Researcher: The target is a DUF922 domain-containing protein from Cloacibacterium.

Target sequence: MKSDSTIVSYSSCGLSYTAFKDKANNKMKVRIDATFDPSKSWKHPIKTKNLNINHEQGHFDIAEIYARKLRKEFLENVKTEKDYQLKFKLIYQVMYGEFLDYQNYYDNITKRGTNDEKQNELDAEIKARLKKLERYKN

Starting minibinder: MRFLIFYDLTEDERFSAPEPPRFVAGSLDDVRDKAKRRAEELRDEHGADVLAQIFDLDAGRFLPGPKITADGDVSDNPEEVEADFLFLR

All structures and binding effects here are predicted by computation rather than measured.

The starting design has no reliable docking position, so binder Phe55 has no defined partner. How would you describe the impact of Phe55→Tyr, in strand 3, on binding?

Modeller: Negligible, most likely. The predicted complex stays unresolved, and the starting design remains the incumbent.

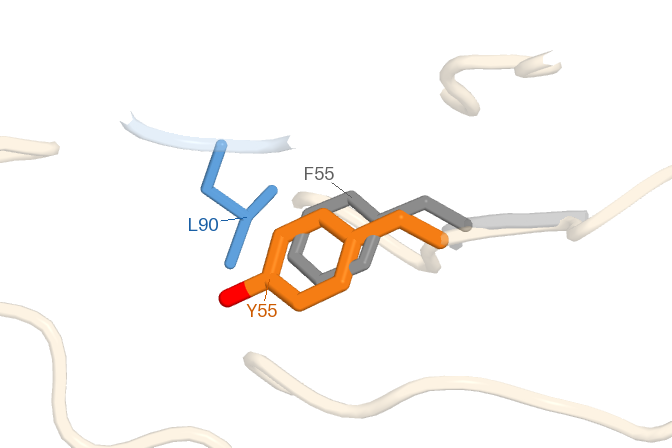
Phe55→Tyr near target Leu90, with the old side chain gray, the new one orange and target residues blue. These views use one predicted model apiece and draw its polar contacts as dashes; the text follows the consensus of the predictions, so the two can differ.

Researcher: Does binding get worse or better with Phe55→Tyr plus Leu57→Arg in a loop and Arg61→Glu in strand 4? None has defined contacts yet.

Modeller: Far better, by prediction, and this becomes the incumbent. Tyr55 rests against target Leu90, while Arg57 and Glu61 have no consistent partner. Tyrosine alone is insufficient, so one or both charged substitutions probably help indirectly.

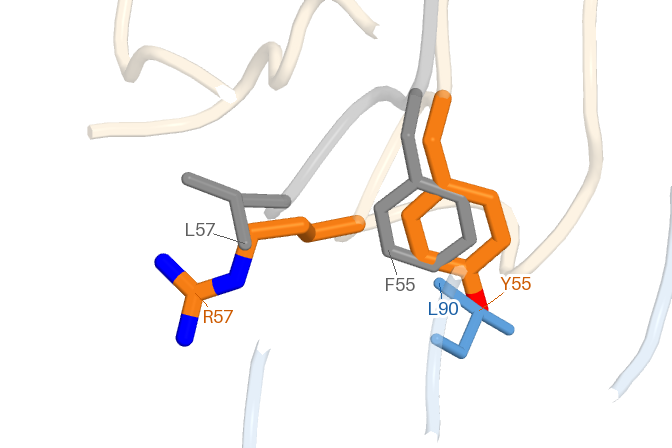
Phe55→Tyr and Leu57→Arg, with target Leu90.

Researcher: Binder Phe6, in strand 1, lies against the target's helical Lys89, Leu90 and Gln93. Is Phe6→Ile enhancing, neutral or detrimental for affinity?

Modeller: Detrimental, as modelled. Ile6 only grazes target Leu90, the binder shifts, and its Gln53 loses a hydrogen bond to target Gln85. Isoleucine probably cannot cover the helix as the broad ring does.

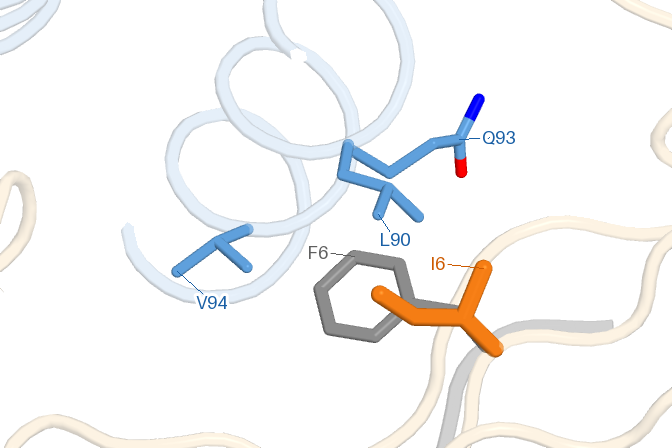
Phe6→Ile with target Leu90, Gln93 and Val94, the old binder overlaid on the new pose.

Researcher: Binder Phe15, in strand 2, forms a backbone-to-backbone hydrogen bond with target Ala19 and nestles against Ala19, Met28, Glu81 and Tyr84. What is the impact of Phe15→Gln?

Modeller: Strongly negative, the predictions say, with no dependable docking left. Polar glutamine likely fills this partly hydrophobic site poorly.

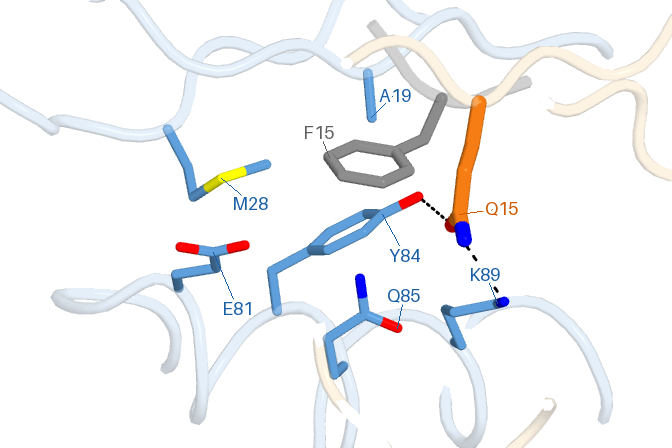
Phe15→Gln among target residues including Ala19, Met28, Glu81 and Tyr84.

Researcher: The binder's terminal Arg89 just brushes target Lys82. Is binding worse or better with Arg89→Trp?

Modeller: Much worse in prediction, and the binder's placement becomes uncertain. So light a contact hardly explains this, though a bulky ring may suit the chain end poorly.

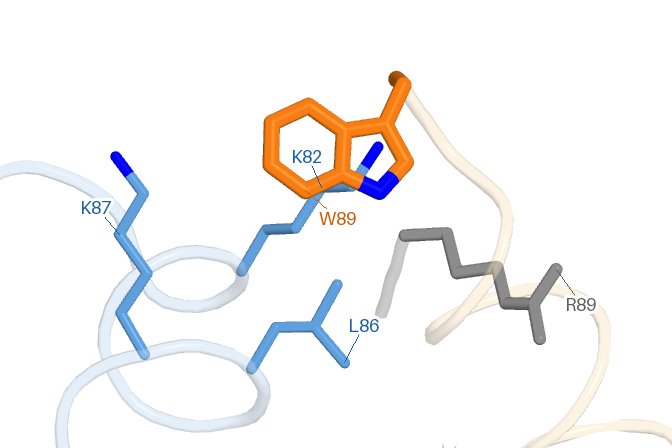
Arg89→Trp overlaid on the earlier pose, with target Lys82, Leu86 and Lys87.

Researcher: Binder Gln53, in strand 3, hydrogen-bonds to target Gln85 and Lys89 and leans on that lysine. How would you classify Gln53→Ser?

Modeller: Enhancing for predicted affinity, so it is carried forward. Ser53 keeps only the hydrogen bond to target Lys89. A shorter polar side chain may supply it with less crowding.

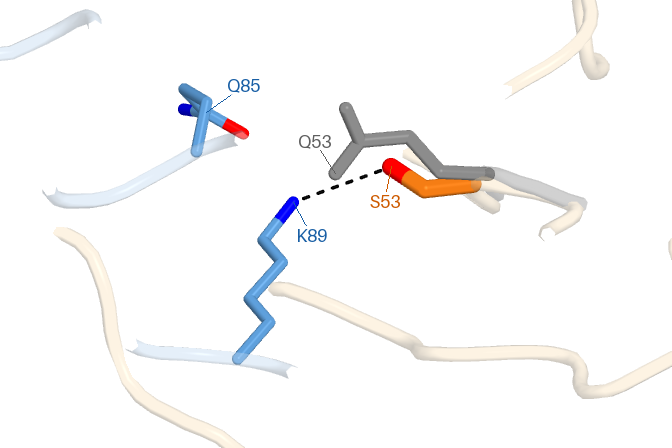
Gln53→Ser with target Gln85 and Lys89.

Researcher: Binder Ala83, in helix 2, has no lasting target contact. How would you describe the impact of Ala83→Val?

Modeller: Strongly negative, with no trustworthy complex predicted. Contacts don't explain it, but branched valine favors helices less than alanine and may disturb this one.

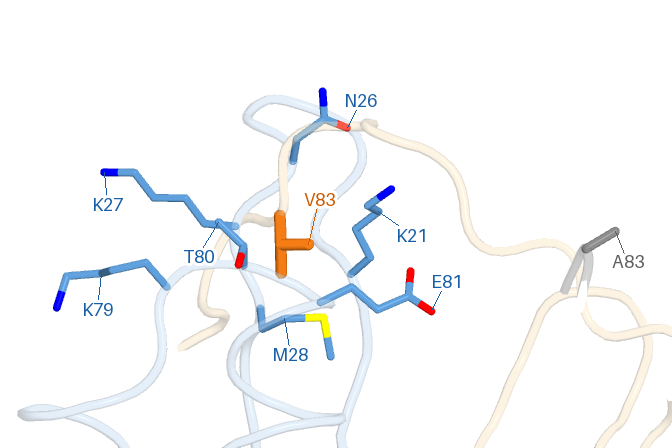
Ala83→Val overlaid on the earlier pose, with target residues including Lys21, Met28 and Glu81.

Researcher: Binder Arg14, in strand 2, lies against target Thr18 and Phe20. Binder Tyr55 meets target Leu90, and binder Asp84, in helix 2, has no regular partner. Worse or better with Arg14→Ser, Tyr55→Phe and Asp84→Leu?

Modeller: Neither, by prediction, so the incumbent stays. Ser14 only skims target Thr18, Ala19 and Phe20, while Phe55 still meets target Leu90 and Leu84 reaches target Leu86. Binder Glu13 gains a salt bridge to target Lys21. Gains and losses may cancel.

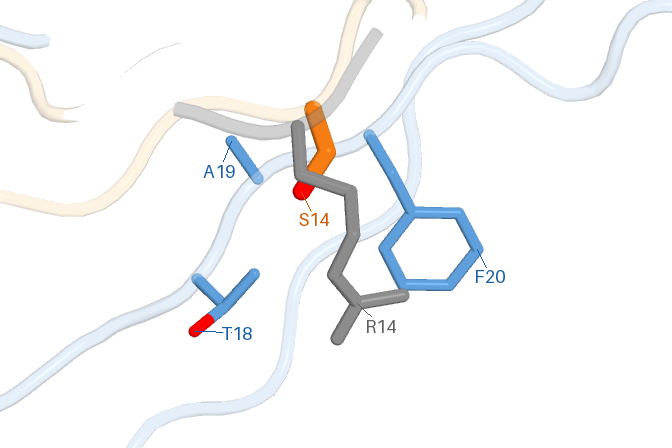
Arg14→Ser with target Thr18, Ala19 and Phe20.

Researcher: Binder loop residue Glu13 brushes target Ala19, Phe20, Lys21 and Lys23, and Ser16, in strand 2, brushes target Tyr17 and Thr18. Binder Leu88, in helix 2, has no stable contact. Classify Glu13→Asn, Ser16→Asp and Leu88→Lys together.

Modeller: Detrimental to computed affinity. Asn13 pairs backbones with target Lys21 and contacts both lysines, Asp16 hydrogen-bonds to target Thr18, and Lys88 stays unengaged. These added contacts don't account for the decline.

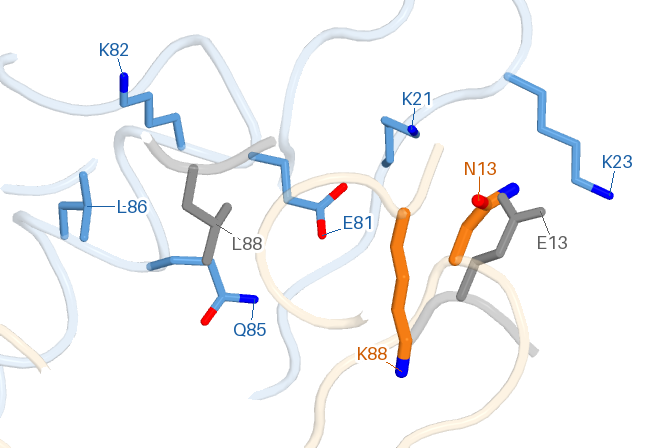
Glu13→Asn and Leu88→Lys, with target residues including Lys21, Lys23, Glu81 and Gln85.

Researcher: Binder Phe6 covers target Lys89, Leu90 and Gln93. In the binder's loop, Ala17 meets target Tyr17 and Phe23 grazes target Gln93. What impact do Phe6→Ile, Ala17→Leu and Phe23→Ser have?

Modeller: A strongly negative one, leaving no reliable modelled pose. Phe6→Ile is unfavorable alone, and the others may compound it.

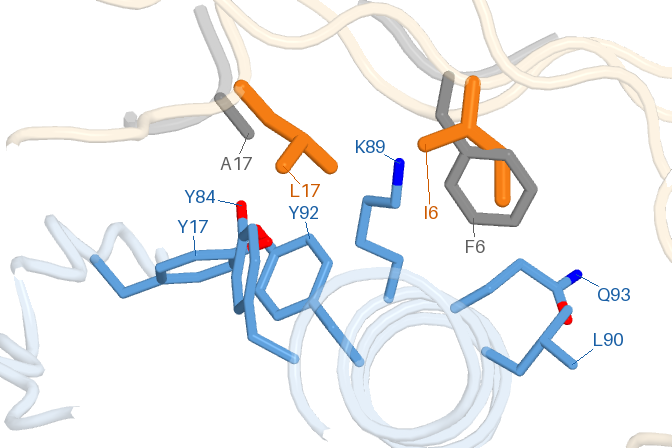
Ala17→Leu and Phe6→Ile, with target residues including Tyr17, Lys89, Leu90 and Gln93.

Researcher: Binder Asp8, in strand 1, touches and hydrogen-bonds to target Tyr84 and forms a salt bridge with target Lys89. Binder Glu13 has its light contacts around target Lys21, and Phe62, in strand 4, covers target Leu86 and Leu90. Is binding worse or better with Asp8→Tyr, Glu13→Asp and Phe62→Thr?

Modeller: Worse, as predicted in a different pose. Tyr8 grazes target Gln93, Thr62 hydrogen-bonds to it, and Asp13 has no persistent contact. Losing the salt bridge and the leucine cover could both matter.

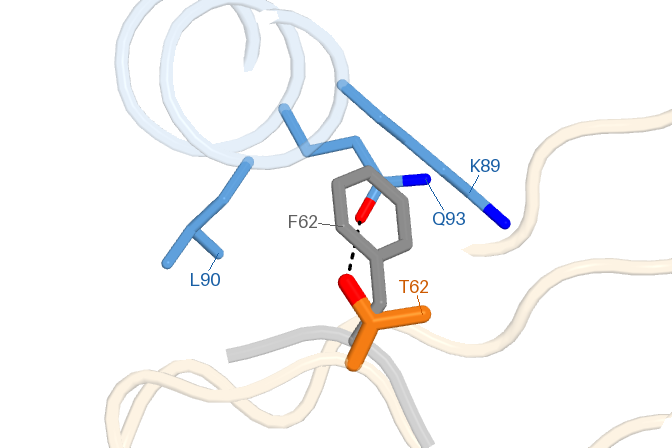
Phe62→Thr with target Lys89, Leu90 and Gln93, the old binder overlaid on the new pose.

Researcher: Binder Glu79, in helix 2, makes no sustained target contact. Is Glu79→Pro enhancing, neutral or detrimental?

Modeller: Severely detrimental in prediction. Pro79 has no partner either, yet the binder shifts. Proline lacks the backbone amide hydrogen and may distort the helix.

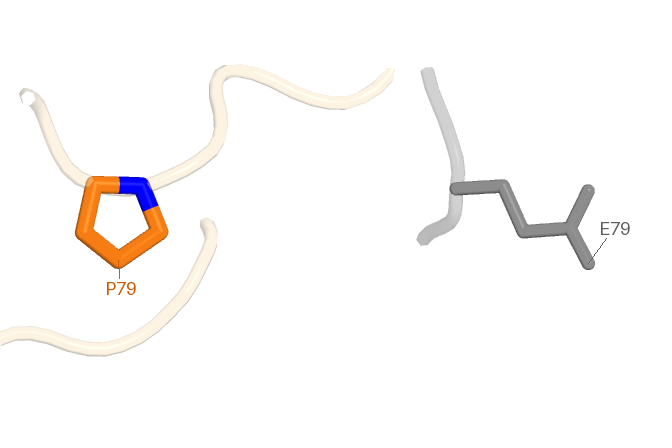
Glu79→Pro, the old binder overlaid on the new pose, with no target residue close enough to draw.

Researcher: Binder Glu13 and Phe23 lightly contact the target around Lys21 and Gln93 respectively, while Phe62 covers target Leu86 and Leu90. How would you describe Glu13→Ala, Phe23→Glu and Phe62→Leu together?

Modeller: Strongly negative for expected binding. Ala13 pairs backbones with target Lys21, Glu23 reaches target Leu100, and Leu62 keeps only target Leu90. The binder slides: Phe6 trades target Leu90 for Tyr17 and Tyr92, Pro21 trades target Gln93 for Tyr96, and Leu4 leaves target Gln93. The new contacts apparently cannot replace the original packing.

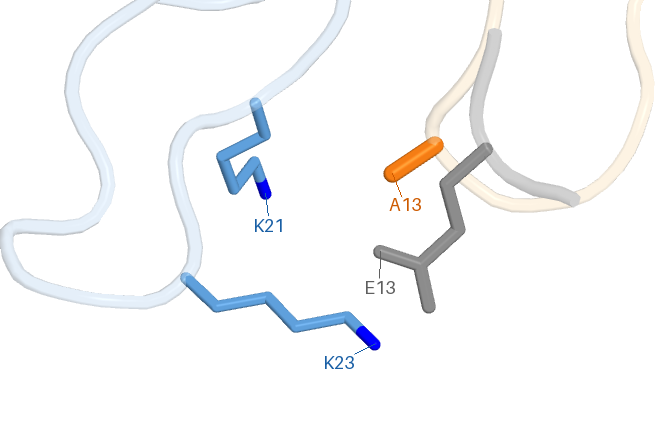
Glu13→Ala with target Lys21 and Lys23.

Researcher: Binder Ser16 skims target Tyr17 and Thr18, Ala17 rests on that tyrosine, and binder Phe87, in helix 2, has no regular partner. Worse or better with Ser16→Arg, Ala17→Pro and Phe87→Arg?

Modeller: Far better, the predictions say, making this the incumbent. Arg16 lies against target Thr18 and Pro17 against target Tyr17. Arg87 brushes target Glu81, which binder Leu88 now contacts too. Proline may stiffen the loop against the aromatic ring, but no substitution can be credited alone.

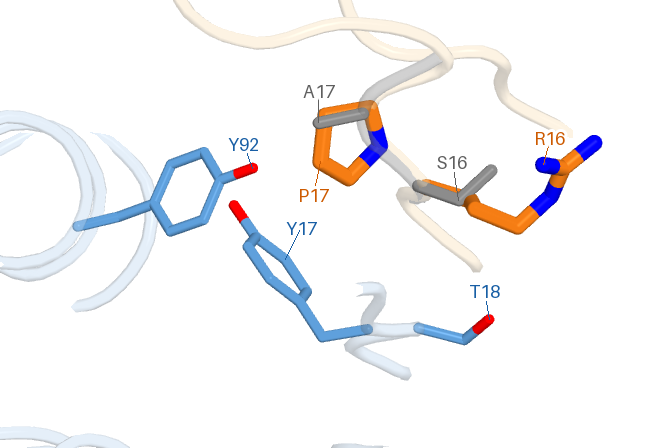
Ala17→Pro and Ser16→Arg, with target Tyr17, Thr18 and Tyr92.

Researcher: Binder Glu13 skims target Ala19 through Lys21, Phe15 bonds to target Ala19 amid Met28, Glu81 and Tyr84, and Tyr55 meets target Leu90. Classify Glu13→Asn, Phe15→Asp and Tyr55→Phe.

Modeller: Severely detrimental, with no credible docking predicted. As with glutamine, position 15 loses its ring, and here a negative charge would approach target Glu81. That is the likeliest cause, though it isn't isolated.

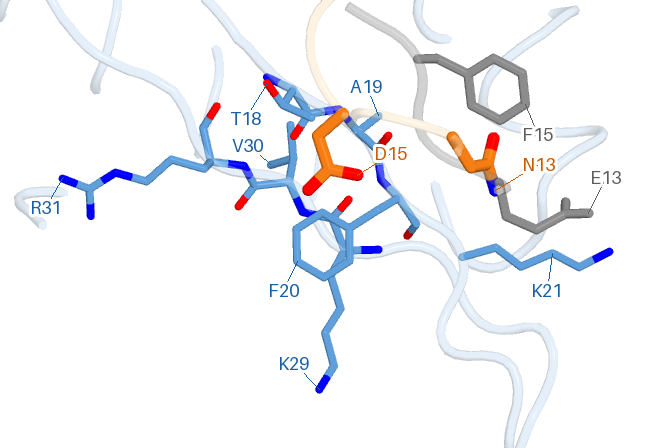
Phe15→Asp and Glu13→Asn overlaid on the earlier pose, with target residues including Thr18, Ala19, Phe20 and Lys21.

Researcher: Binder Arg16 contacts target Thr18, Phe23 grazes target Gln93, and Leu88 sits against target Glu81 and Gln85. What is the impact of Arg16→Ser, Phe23→Arg and Leu88→Phe?

Modeller: Negligible, as computed, and the incumbent stays. Ser16 hydrogen-bonds to target Thr18 and the Tyr17 backbone, Arg23 grazes target Gln93, and Phe88 meets target Glu81. Binder Pro17 gains target Tyr92, while Asp8 loses its salt bridge to target Lys89. Arg16 thus seems replaceable in this combination.

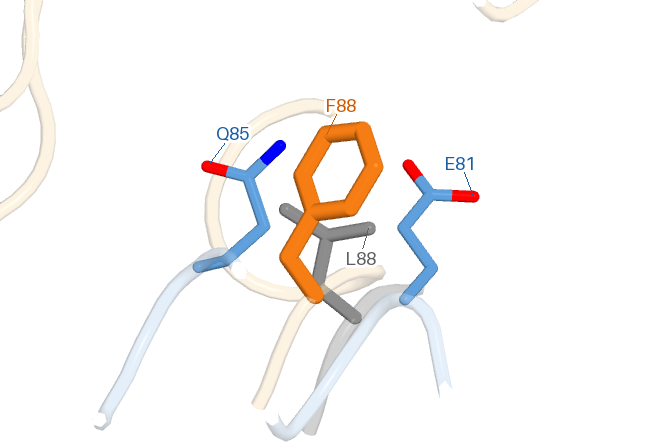
Leu88→Phe with target Glu81 and Gln85.

Researcher: Binder Ser53 hydrogen-bonds to target Lys89. Does binding get worse or better with Ser53→Ile?

Modeller: Much worse, by prediction. The binder docks differently, with Ile53 just reaching target Leu90. Isoleucine's side chain cannot hydrogen-bond, and its branching probably crowds the lysine.

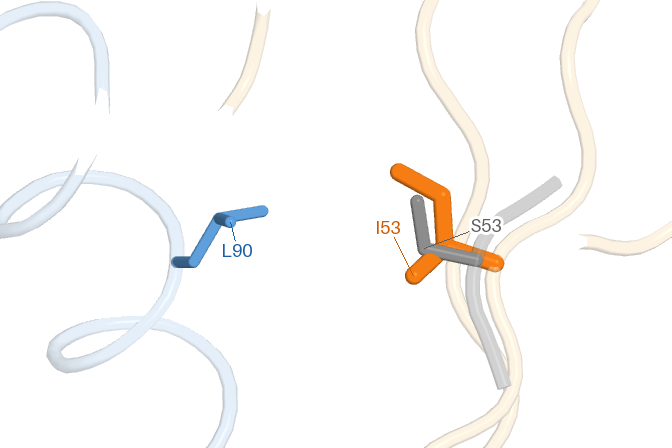
Ser53→Ile with target Leu90, the old binder overlaid on the new pose.

Researcher: Binder Arg16, Pro17 and Ser53 engage target Thr18, Tyr17 and Lys89 respectively. Are Arg16→Glu, Pro17→Ser and Ser53→His together enhancing, neutral or detrimental?

Modeller: Severely detrimental, leaving the modelled complex unresolved. A looser loop, the charge reversal or a ring crowding target Lys89 could each contribute.

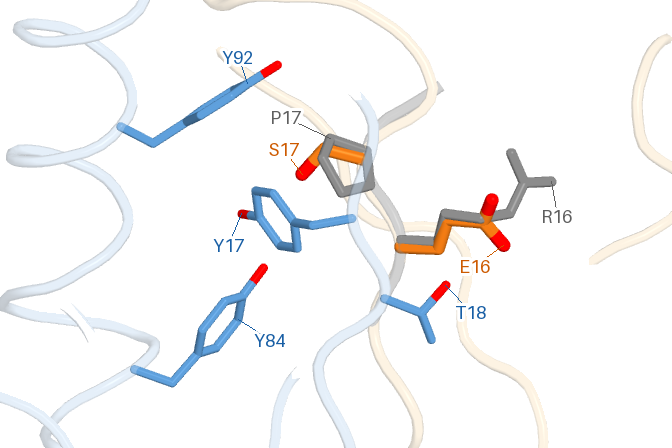
Pro17→Ser and Arg16→Glu overlaid on the earlier pose, with target Tyr17, Thr18, Tyr84 and Tyr92.

Researcher: Binder Asp8 bonds to target Tyr84 and Lys89, Glu13 skims target Ala19 through Lys21, and Tyr55 meets target Leu90. How would you describe the impact of Asp8→Trp, Glu13→Asn and Tyr55→Leu?

Modeller: Strongly negative in prediction, with no dependable placement. Like tyrosine earlier, tryptophan replaces the small acid at position 8 with bulk. That plausibly hurts, though neither substitution appears alone.

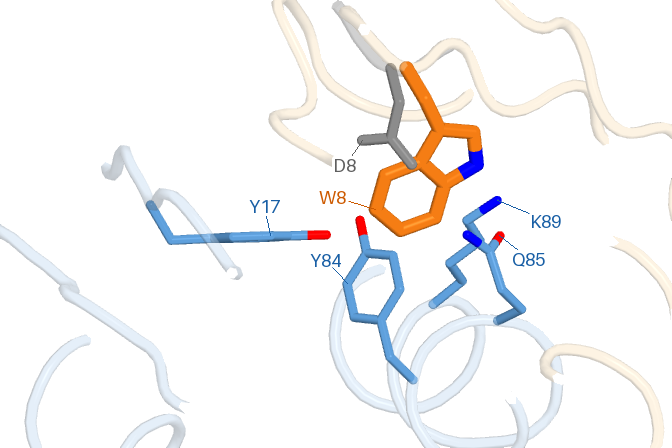
Asp8→Trp overlaid on the earlier pose, with target Tyr17, Tyr84, Gln85 and Lys89.

Researcher: Which design is best overall?

Modeller: The incumbent carrying Ser16→Arg, Ala17→Pro, Gln53→Ser, Phe55→Tyr, Leu57→Arg, Arg61→Glu and Phe87→Arg. It is predicted to bind far better than the start, with a confidently modelled interface.

Final sequence: MRFLIFYDLTEDERFRPPEPPRFVAGSLDDVRDKAKRRAEELRDEHGADVLASIYDRDAGEFLPGPKITADGDVSDNPEEVEADFLRLR

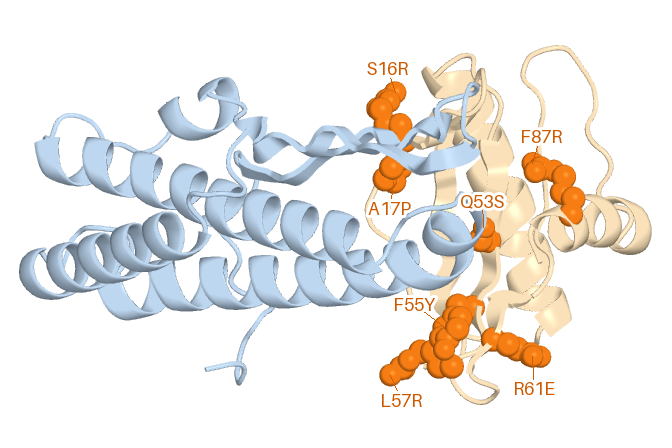
The final complex, with the target pale blue, the binder pale orange and side chains that differ from the start as orange spheres.

Researcher: What does this target want from a binder?

Modeller: The predictions favor aromatic cover on its helical face: binder Phe6, Phe62 and tyrosine or phenylalanine at 55, gathered around target Leu90. Target Lys89 suits small polar partners, with binder Ser53 providing a hydrogen bond and Asp8 a salt bridge while also bonding to target Tyr84.

Along the target's strand, they favor binder Phe15, pairing backbones with target Ala19 and setting its ring against Met28, Glu81 and Tyr84. Beside it, the best design holds binder Pro17 against target Tyr17.

They disfavor polar replacements at binder position 15, isoleucine at 6 or 53, and probably bulky rings at 8 or losing the ring at 62. They also argue against Pro79 or Val83 in the binder's second helix and tryptophan at its end, even though those positions have little or no target contact.